The starting design is a 118-residue nanobody that sits across helices and a loop of its target, a staphylococcal protein from Mammaliicoccus. All structures and outcomes here come from computation, not experiment.

Target: MFNVVSNQLKQLILVSYYESLDTCAKQLDVKIKAMEEYILYLEQKRQNLFELIEKYTLELDNKYMDKIEDFKITYAKKLEDHDLVWLQKQINMLESDSAKIEETIKRTLDQIAHAVAERSMLTQMNSLL

Starting binder: QVQLQESGGGLVQAGGSLRLSCAASGTDVSDNFNGWYRQAPGKEREFVATIGILRGTRYADSVKGRFTISRDNAKNTVYLQMNSLKPEDTAVYYCAVIDRDDLGSLYWGQGTQVTVSS

Here is the predicted structure of the unmutated complex.
Amino acid sequence: MFNVVSNQLKQLILVSYYESLDTCAKQLDVKIKAMEEYILYLEQKRQNLFELIEKYTLELDNKYMDKIEDFKITYAKKLEDHDLVWLQKQINMLESDSAKIEETIKRTLDQIAHAVAERSMLTQMNSLL
Amino acid sequence: QVQLQESGGGLVQAGGSLRLSCAASGTDVSDNFNGWYRQAPGKEREFVATIGILRGTRYADSVKGRFTISRDNAKNTVYLQMNSLKPEDTAVYYCAVIDRDDLGSLYWGQGTQVTVSS
């Protein structure tokens, strides 16, 4: 009688432990997927920034080339133009934004690596039961 | 301290070729506008060629099809390949850098002499 009750209690404990591990594993899978989707979003945003940087750099090149052809450069110490200053400022801001996105991607990849290791541990623990 | 060192000038017969080099220090050529100018005796310094940040190029009409500007970012050096040289190309050739970060400040090398004999 006591051995039967003791075995039933052990089974209830094992089932509760399995359900807890299964819940944790499912939560990690959702979290990993959400972080992977976040990285795809960040990479698209970074690509958009690279395209804008390239667009403004091309515009900067063209404006400098236009000034060089129309200006006697031998008398100038600087090729000042309000549009050149504005374009350079926009490029600098976009490059700063791109660097912040790169840092966030690196941190998110590190978080994924930790979550995957934890998820792998849960699988191993389940196999021992 | 931006510094520019030109080299590769010399004496060459008409129809010959020379390659000028401009080694830069104190700035990265990849981040700036780079150009070649020349000055013949008794004349004003004139534009020859320029290369932009995205490697777009422009040339003076007198050198189009004969001269090629290029850039080697690893060596931090700008080149001017001069083919089919004419006596009219005789001048001191100057490398120039337009510093994008210093609001378009213009820096010059000391120049290299190119002499084209007939």

Numbering runs sequentially along each chain, without an antibody scheme. The binder's CDR1 and CDR2 lie along the helix spanning target T57 to E69. CDR3 pairs backbone to backbone with target K77 and L79 and reaches target Q88, while binder framework residues Y37, F47 and W108 cover target I68 and I73.

## Trial 1: positions 58, 100, 101, 104

Q: We mutate the binder: R to S at position 58, R to N at 100, D to R at 101 and G to Q at 104. R58 forms salt bridges with target D66 and E69, R100 hydrogen-bonds to target Q88, D101 grazes that glutamine, and G104 pairs with target L79. What does this do to predicted affinity?

A: Lowers it, so the starting design remains the parent, our best so far. No reliable pose emerges. Losing the arginines' polar contacts is a plausible cause, but no mutation is isolated.

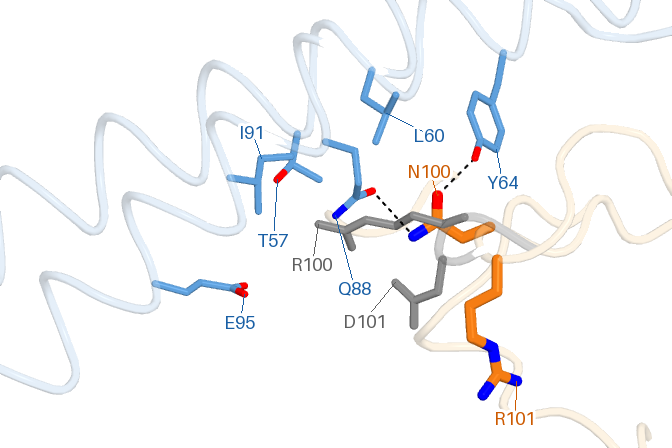
R to N at 100 and D to R at 101 near target L60 and Q88, with old side chains gray, new ones orange and target residues blue. Dashes in these pictures mark polar contacts in a single prediction; the text goes by what most predictions agree on, which may be fewer bonds.

## Trial 2: position 52

Q: Binder G52 lightly brushes target D61 and M65. Does G to R at position 52 represent an improvement in predicted binding?

A: No, a regression, and the parent stays. The variant cannot be placed with confidence; perhaps arginine needs more room than the helix leaves.

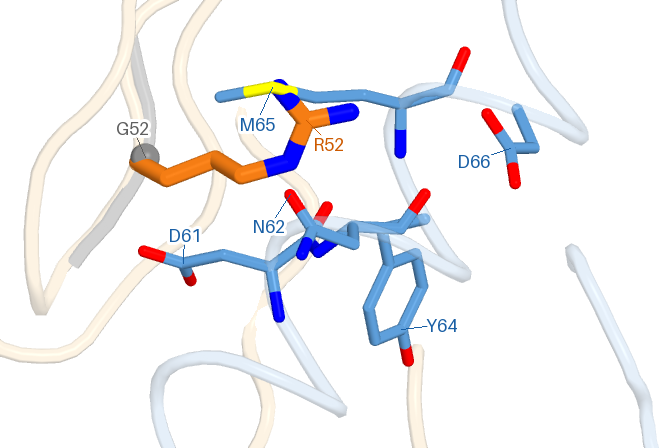
G to R at 52, laid onto the parent's pose, near target D61 and M65.

## Trial 3: position 101

Q: Binder D101 only grazes target Q88. If the parent acquires D to Q at position 101, which way is binding expected to move?

A: Upward, most likely, and this becomes the parent. Q101 hydrogen-bonds to target N92, probably helped by its longer, neutral amide side chain. Binder F33 and T50 also gain contact with target I68.

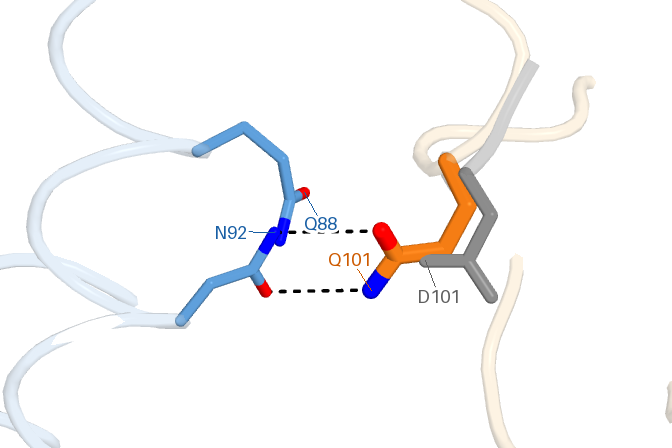
D to Q at 101, with target Q88 and N92.

## Trial 4: positions 31, 53, 102, 105

Q: Take D to T at position 31, I to V at 53, D to S at 102 and S to L at 105. D31 has no lasting contact, I53 meets target T57 and D61, and S105 rests on target K78, which D102 skims. Is this variant predicted to be the better binder?

A: No, predicted worse, so we keep the parent. The mutated positions retain their contacts, but binder Y37 and E44 lose hydrogen bonds to target I68 and Y75, respectively. The cost may be indirect.

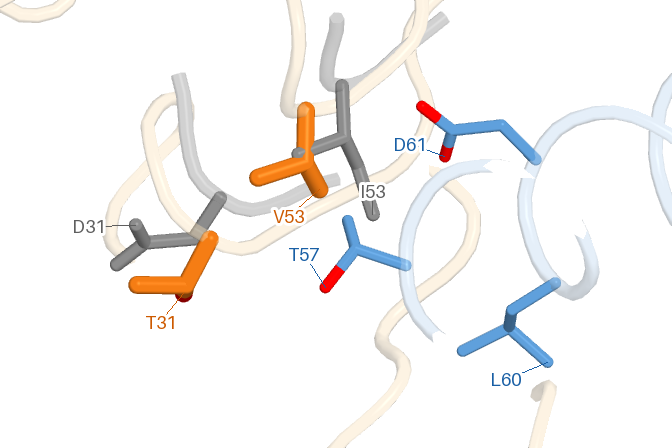
I to V at 53 and D to T at 31, with target T57, L60 and D61.

## Trial 5: positions 53, 56, 58, 102

Q: Now try I to R at position 53, G to V at 56, R to F at 58 and D to T at 102. I53 rests on target T57, R58 pairs with target D66 and E69, and G56 and D102 skim target M65 and K78. Is the variant likely to gain or lose affinity?

A: It is predicted to lose a great deal, and is dropped. Its pose is uncertain. Phenylalanine cannot replace the salt bridges of R58, though the other mutations may also hurt.

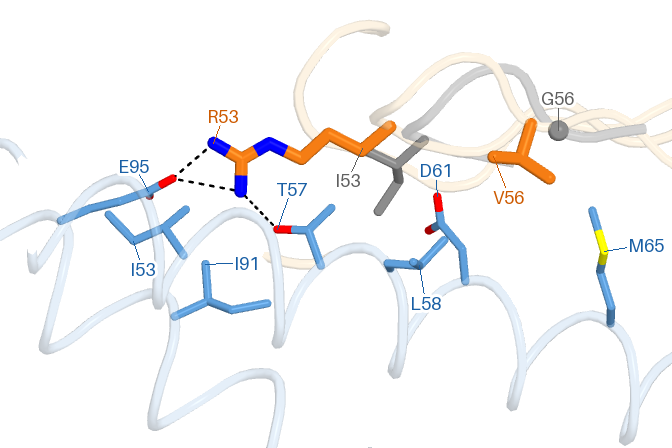
I to R at 53 and G to V at 56, near target T57, D61 and M65.

## Trial 6: positions 58, 101, 104, 105

Q: Consider R to E at position 58, Q to M at 101, G to S at 104 and S to Y at 105. On the target, R58 engages D66 and E69, Q101 reaches N92, G104 bonds to Y64 and L79, and S105 touches K78. Is this worth pursuing for binding?

A: No, it is predicted to bind far worse, and the parent stands. Without a dependable pose, we can only suspect that glutamate repels the acidic patch and methionine forfeits the hydrogen bond to target N92.

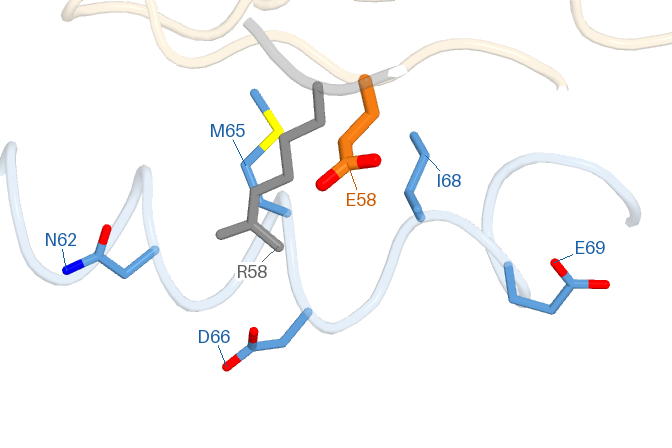
R to E at 58, near target M65, D66 and E69.

## Trial 7: positions 52, 59, 102, 106

Q: Next come G to L at position 52, Y to F at 59, D to N at 102 and L to R at 106. G52 skims target D61 and M65, Y59 target E69, and D102 target K78, while L106 pairs with the backbone of target K77. What happens to predicted affinity?

A: It falls sharply, so the parent is unchanged. No trustworthy pose results. Bulk at 52, or charge beside the hydrophobic residues of the target loop, could be responsible.

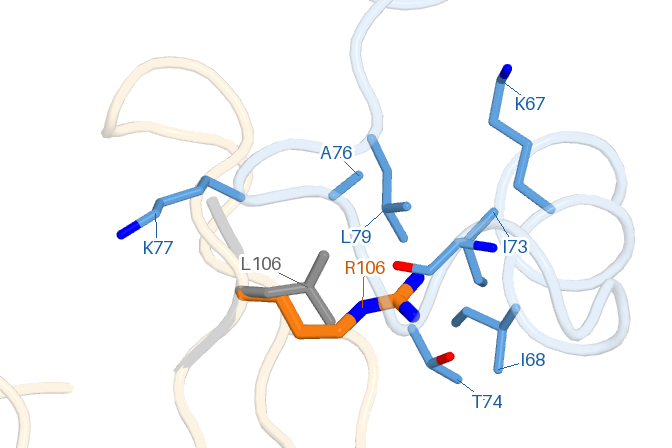
L to R at 106, laid onto the parent's pose, near target I73, K77 and L79.

## Trial 8: position 33

Q: Binder F33 lies against target D61, Y64, M65 and I68. Does F to I at position 33 improve modelled binding?

A: Yes, and this is the new parent. I33 touches only target Y64, and binder Q101 loses its bond to target N92. Meanwhile binder Y37 gains contact with target I68, and binder S105 hydrogen-bonds to target K78. These trades do not clearly explain the gain.

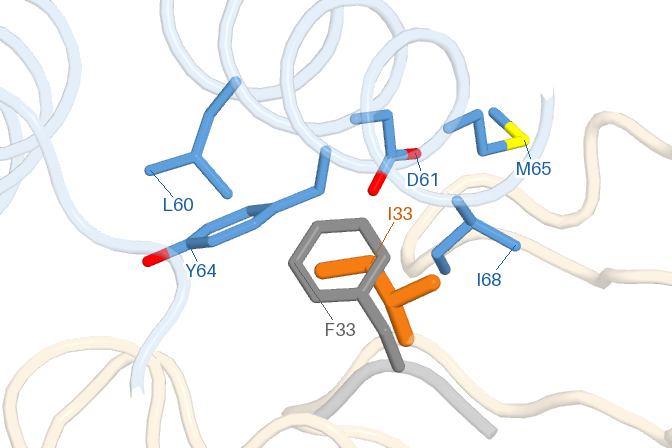
F to I at 33, near target D61, Y64, M65 and I68.

## Trial 9: position 106

Q: Binder L106 touches target I73 and pairs with target K77. With L to I at position 106, which way would predicted binding move?

A: Probably nowhere, and the parent stays. I106 keeps those contacts and adds packing against target A76, K77 and L79. Apparently either hydrophobic isomer serves.

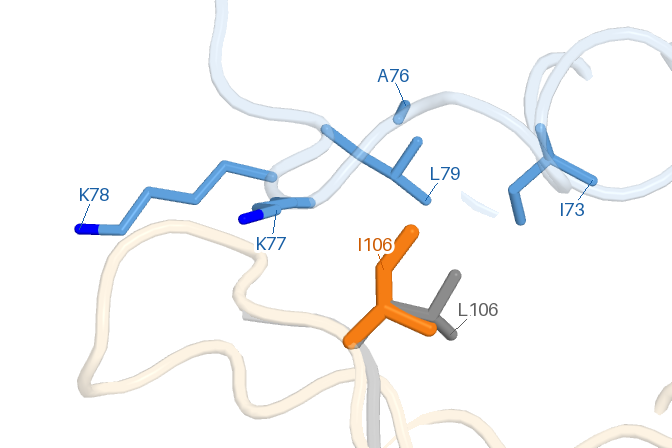
L to I at 106, near target I73, A76, K77 and L79.

## Trial 10: position 104

Q: Binder G104 shares a backbone hydrogen bond with target L79. Is G to F at position 104 predicted to give the better binder?

A: No, predicted worse, and we keep the parent. The ring reaches target L60 and L84, but the backbone bond disappears, as does some framework packing. In this parent, those losses may outweigh the new hydrophobic contact.

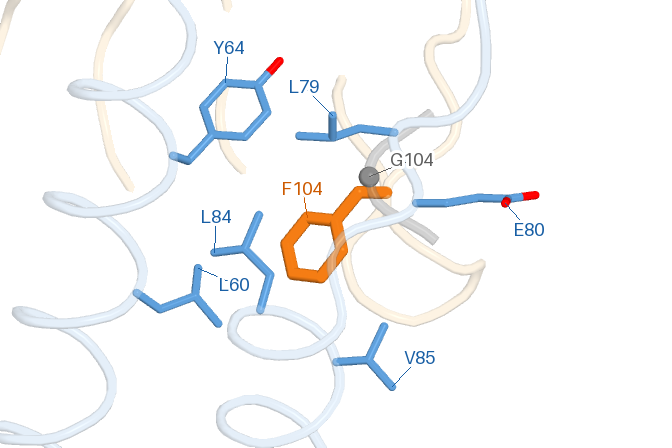
G to F at 104, near target L60, L79 and L84.

## Trial 11: positions 33, 103, 104, 106

Q: Combine I to F at position 33, L to W at 103, G to F at 104 and L to I at 106. I33 touches target Y64, L103 touches target E80, and G104 and L106 pair with target L79 and K77. Is affinity likely to rise or fall?

A: It is predicted to rise, and all four mutations enter the parent. W103 lies on target V85, Q88 and K89. F104 nestles among target L60, L79, L84, V85 and Q88, this time keeping the backbone bond. F33 covers target L60, D61 and Y64, and I106 stays paired with the loop. Aromatic packing may pay when the pairing survives, but no single mutation can take the credit.

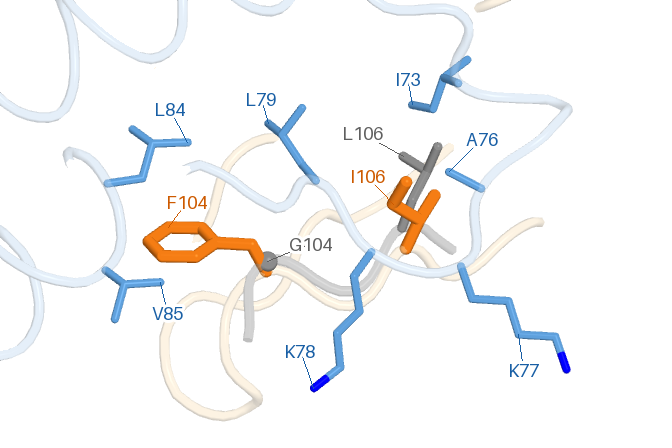
G to F at 104 and L to I at 106, near target I73, K77, L79, L84 and V85.

## Trial 12: position 54

Q: Binder L54 contacts target T57, L58 and D61. Is L to I at position 54 worth pursuing?

A: Not for binding, which is predicted unchanged, so the parent stays. I54 stops packing against target D61 but keeps its backbone bond there and its other contacts, which seems sufficient.

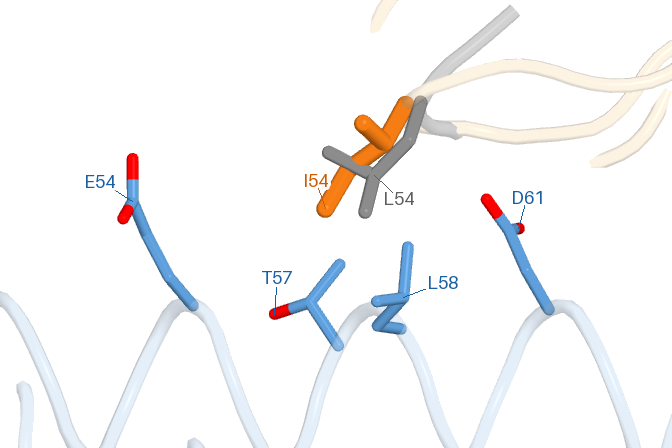
L to I at 54, near target T57, L58 and D61.

## Trial 13: position 102

Q: Binder D102 scarcely reaches target K78. What does D to W at position 102 do to computed affinity?

A: Nothing meaningful, and the parent stands. Tryptophan makes the same glancing contact, so its large ring probably goes unused.

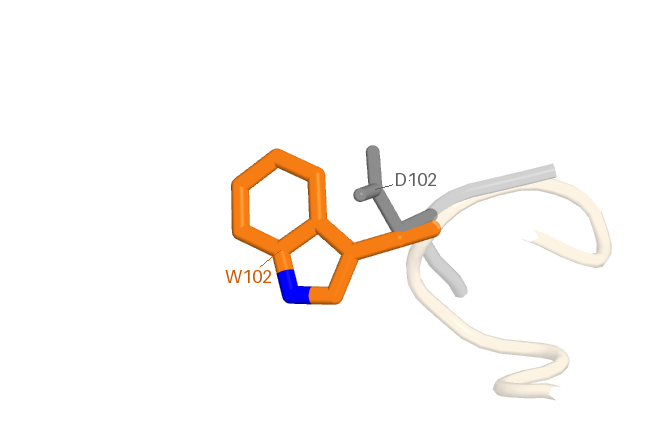
D to W at 102, with no target residue close enough to draw.

## Trial 14: position 53

Q: Binder I53 leans on target T57 and D61, bonding to the latter through its backbone. Is I to V at position 53 predicted to bind better?

A: No, predicted comparable, so I53 stays. Valine keeps the contact with target T57 and the backbone bond, suggesting the extra methyl group matters little.

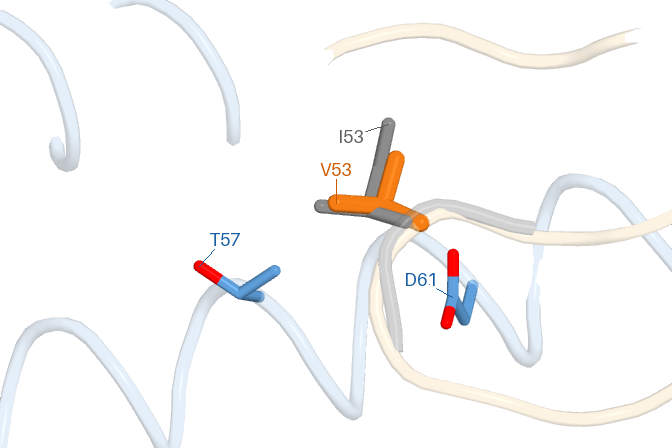
I to V at 53, with target T57 and D61.

## Trial 15: position 102

Q: Binder D102 still just brushes target K78. Is D to E at position 102 likely to gain or lose affinity?

A: Likely neither; predicted affinity holds, as does the parent. Glutamate also only skims the lysine, consistent with a peripheral position.

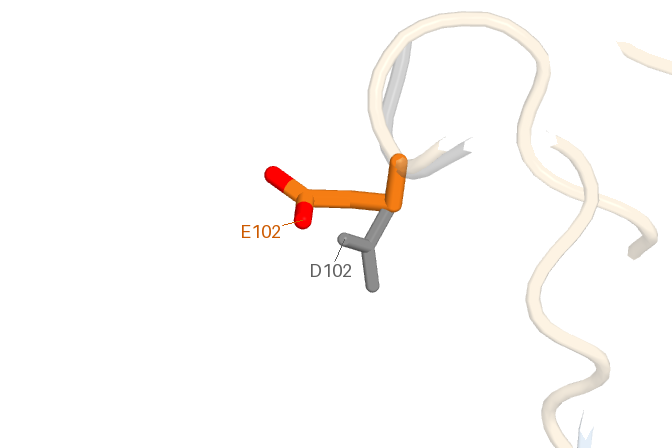
D to E at 102, with no target residue near enough to show.

## What the predictions favor

The best design comes from trial 11. Relative to the start, it carries D to Q at position 101, L to W at 103, G to F at 104 and L to I at 106. Its predicted binding is far better, and its interface is modelled with moderate confidence.

Final binder: QVQLQESGGGLVQAGGSLRLSCAASGTDVSDNFNGWYRQAPGKEREFVATIGILRGTRYADSVKGRFTISRDNAKNTVYLQMNSLKPEDTAVYYCAVIDRQDWFSIYWGQGTQVTVSS

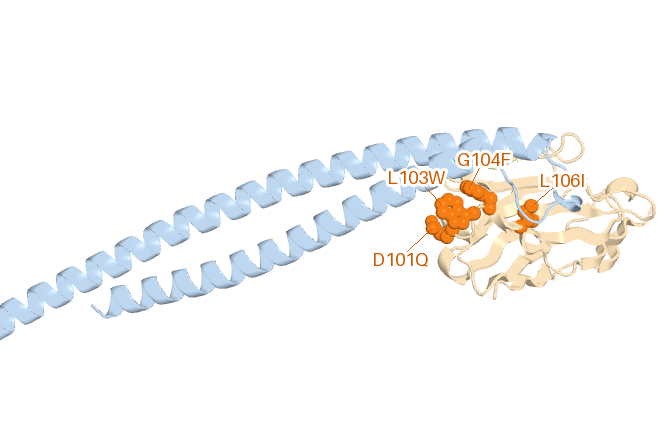
The final complex, with the target pale blue, the binder pale orange and side chains that differ from the start as orange spheres.

Along the helix around target Y64, the predictions favor hydrophobic binder residues at 33, 53 and 54, with arginine at 58 facing target D66 and E69. In CDR3, they favor R100 and Q101 for hydrogen bonds to target Q88 and N92, aromatics at 103 and 104 in combination, and leucine or isoleucine at 106, with backbone pairing to target K77 and L79 intact. Binder position 102 is tolerant but offers little.

They argue against bulk at binder position 52 and against introducing F104 alone. Every variant replacing binder R58 is also predicted worse, though always alongside other mutations, so keeping its positive charge is the safer choice.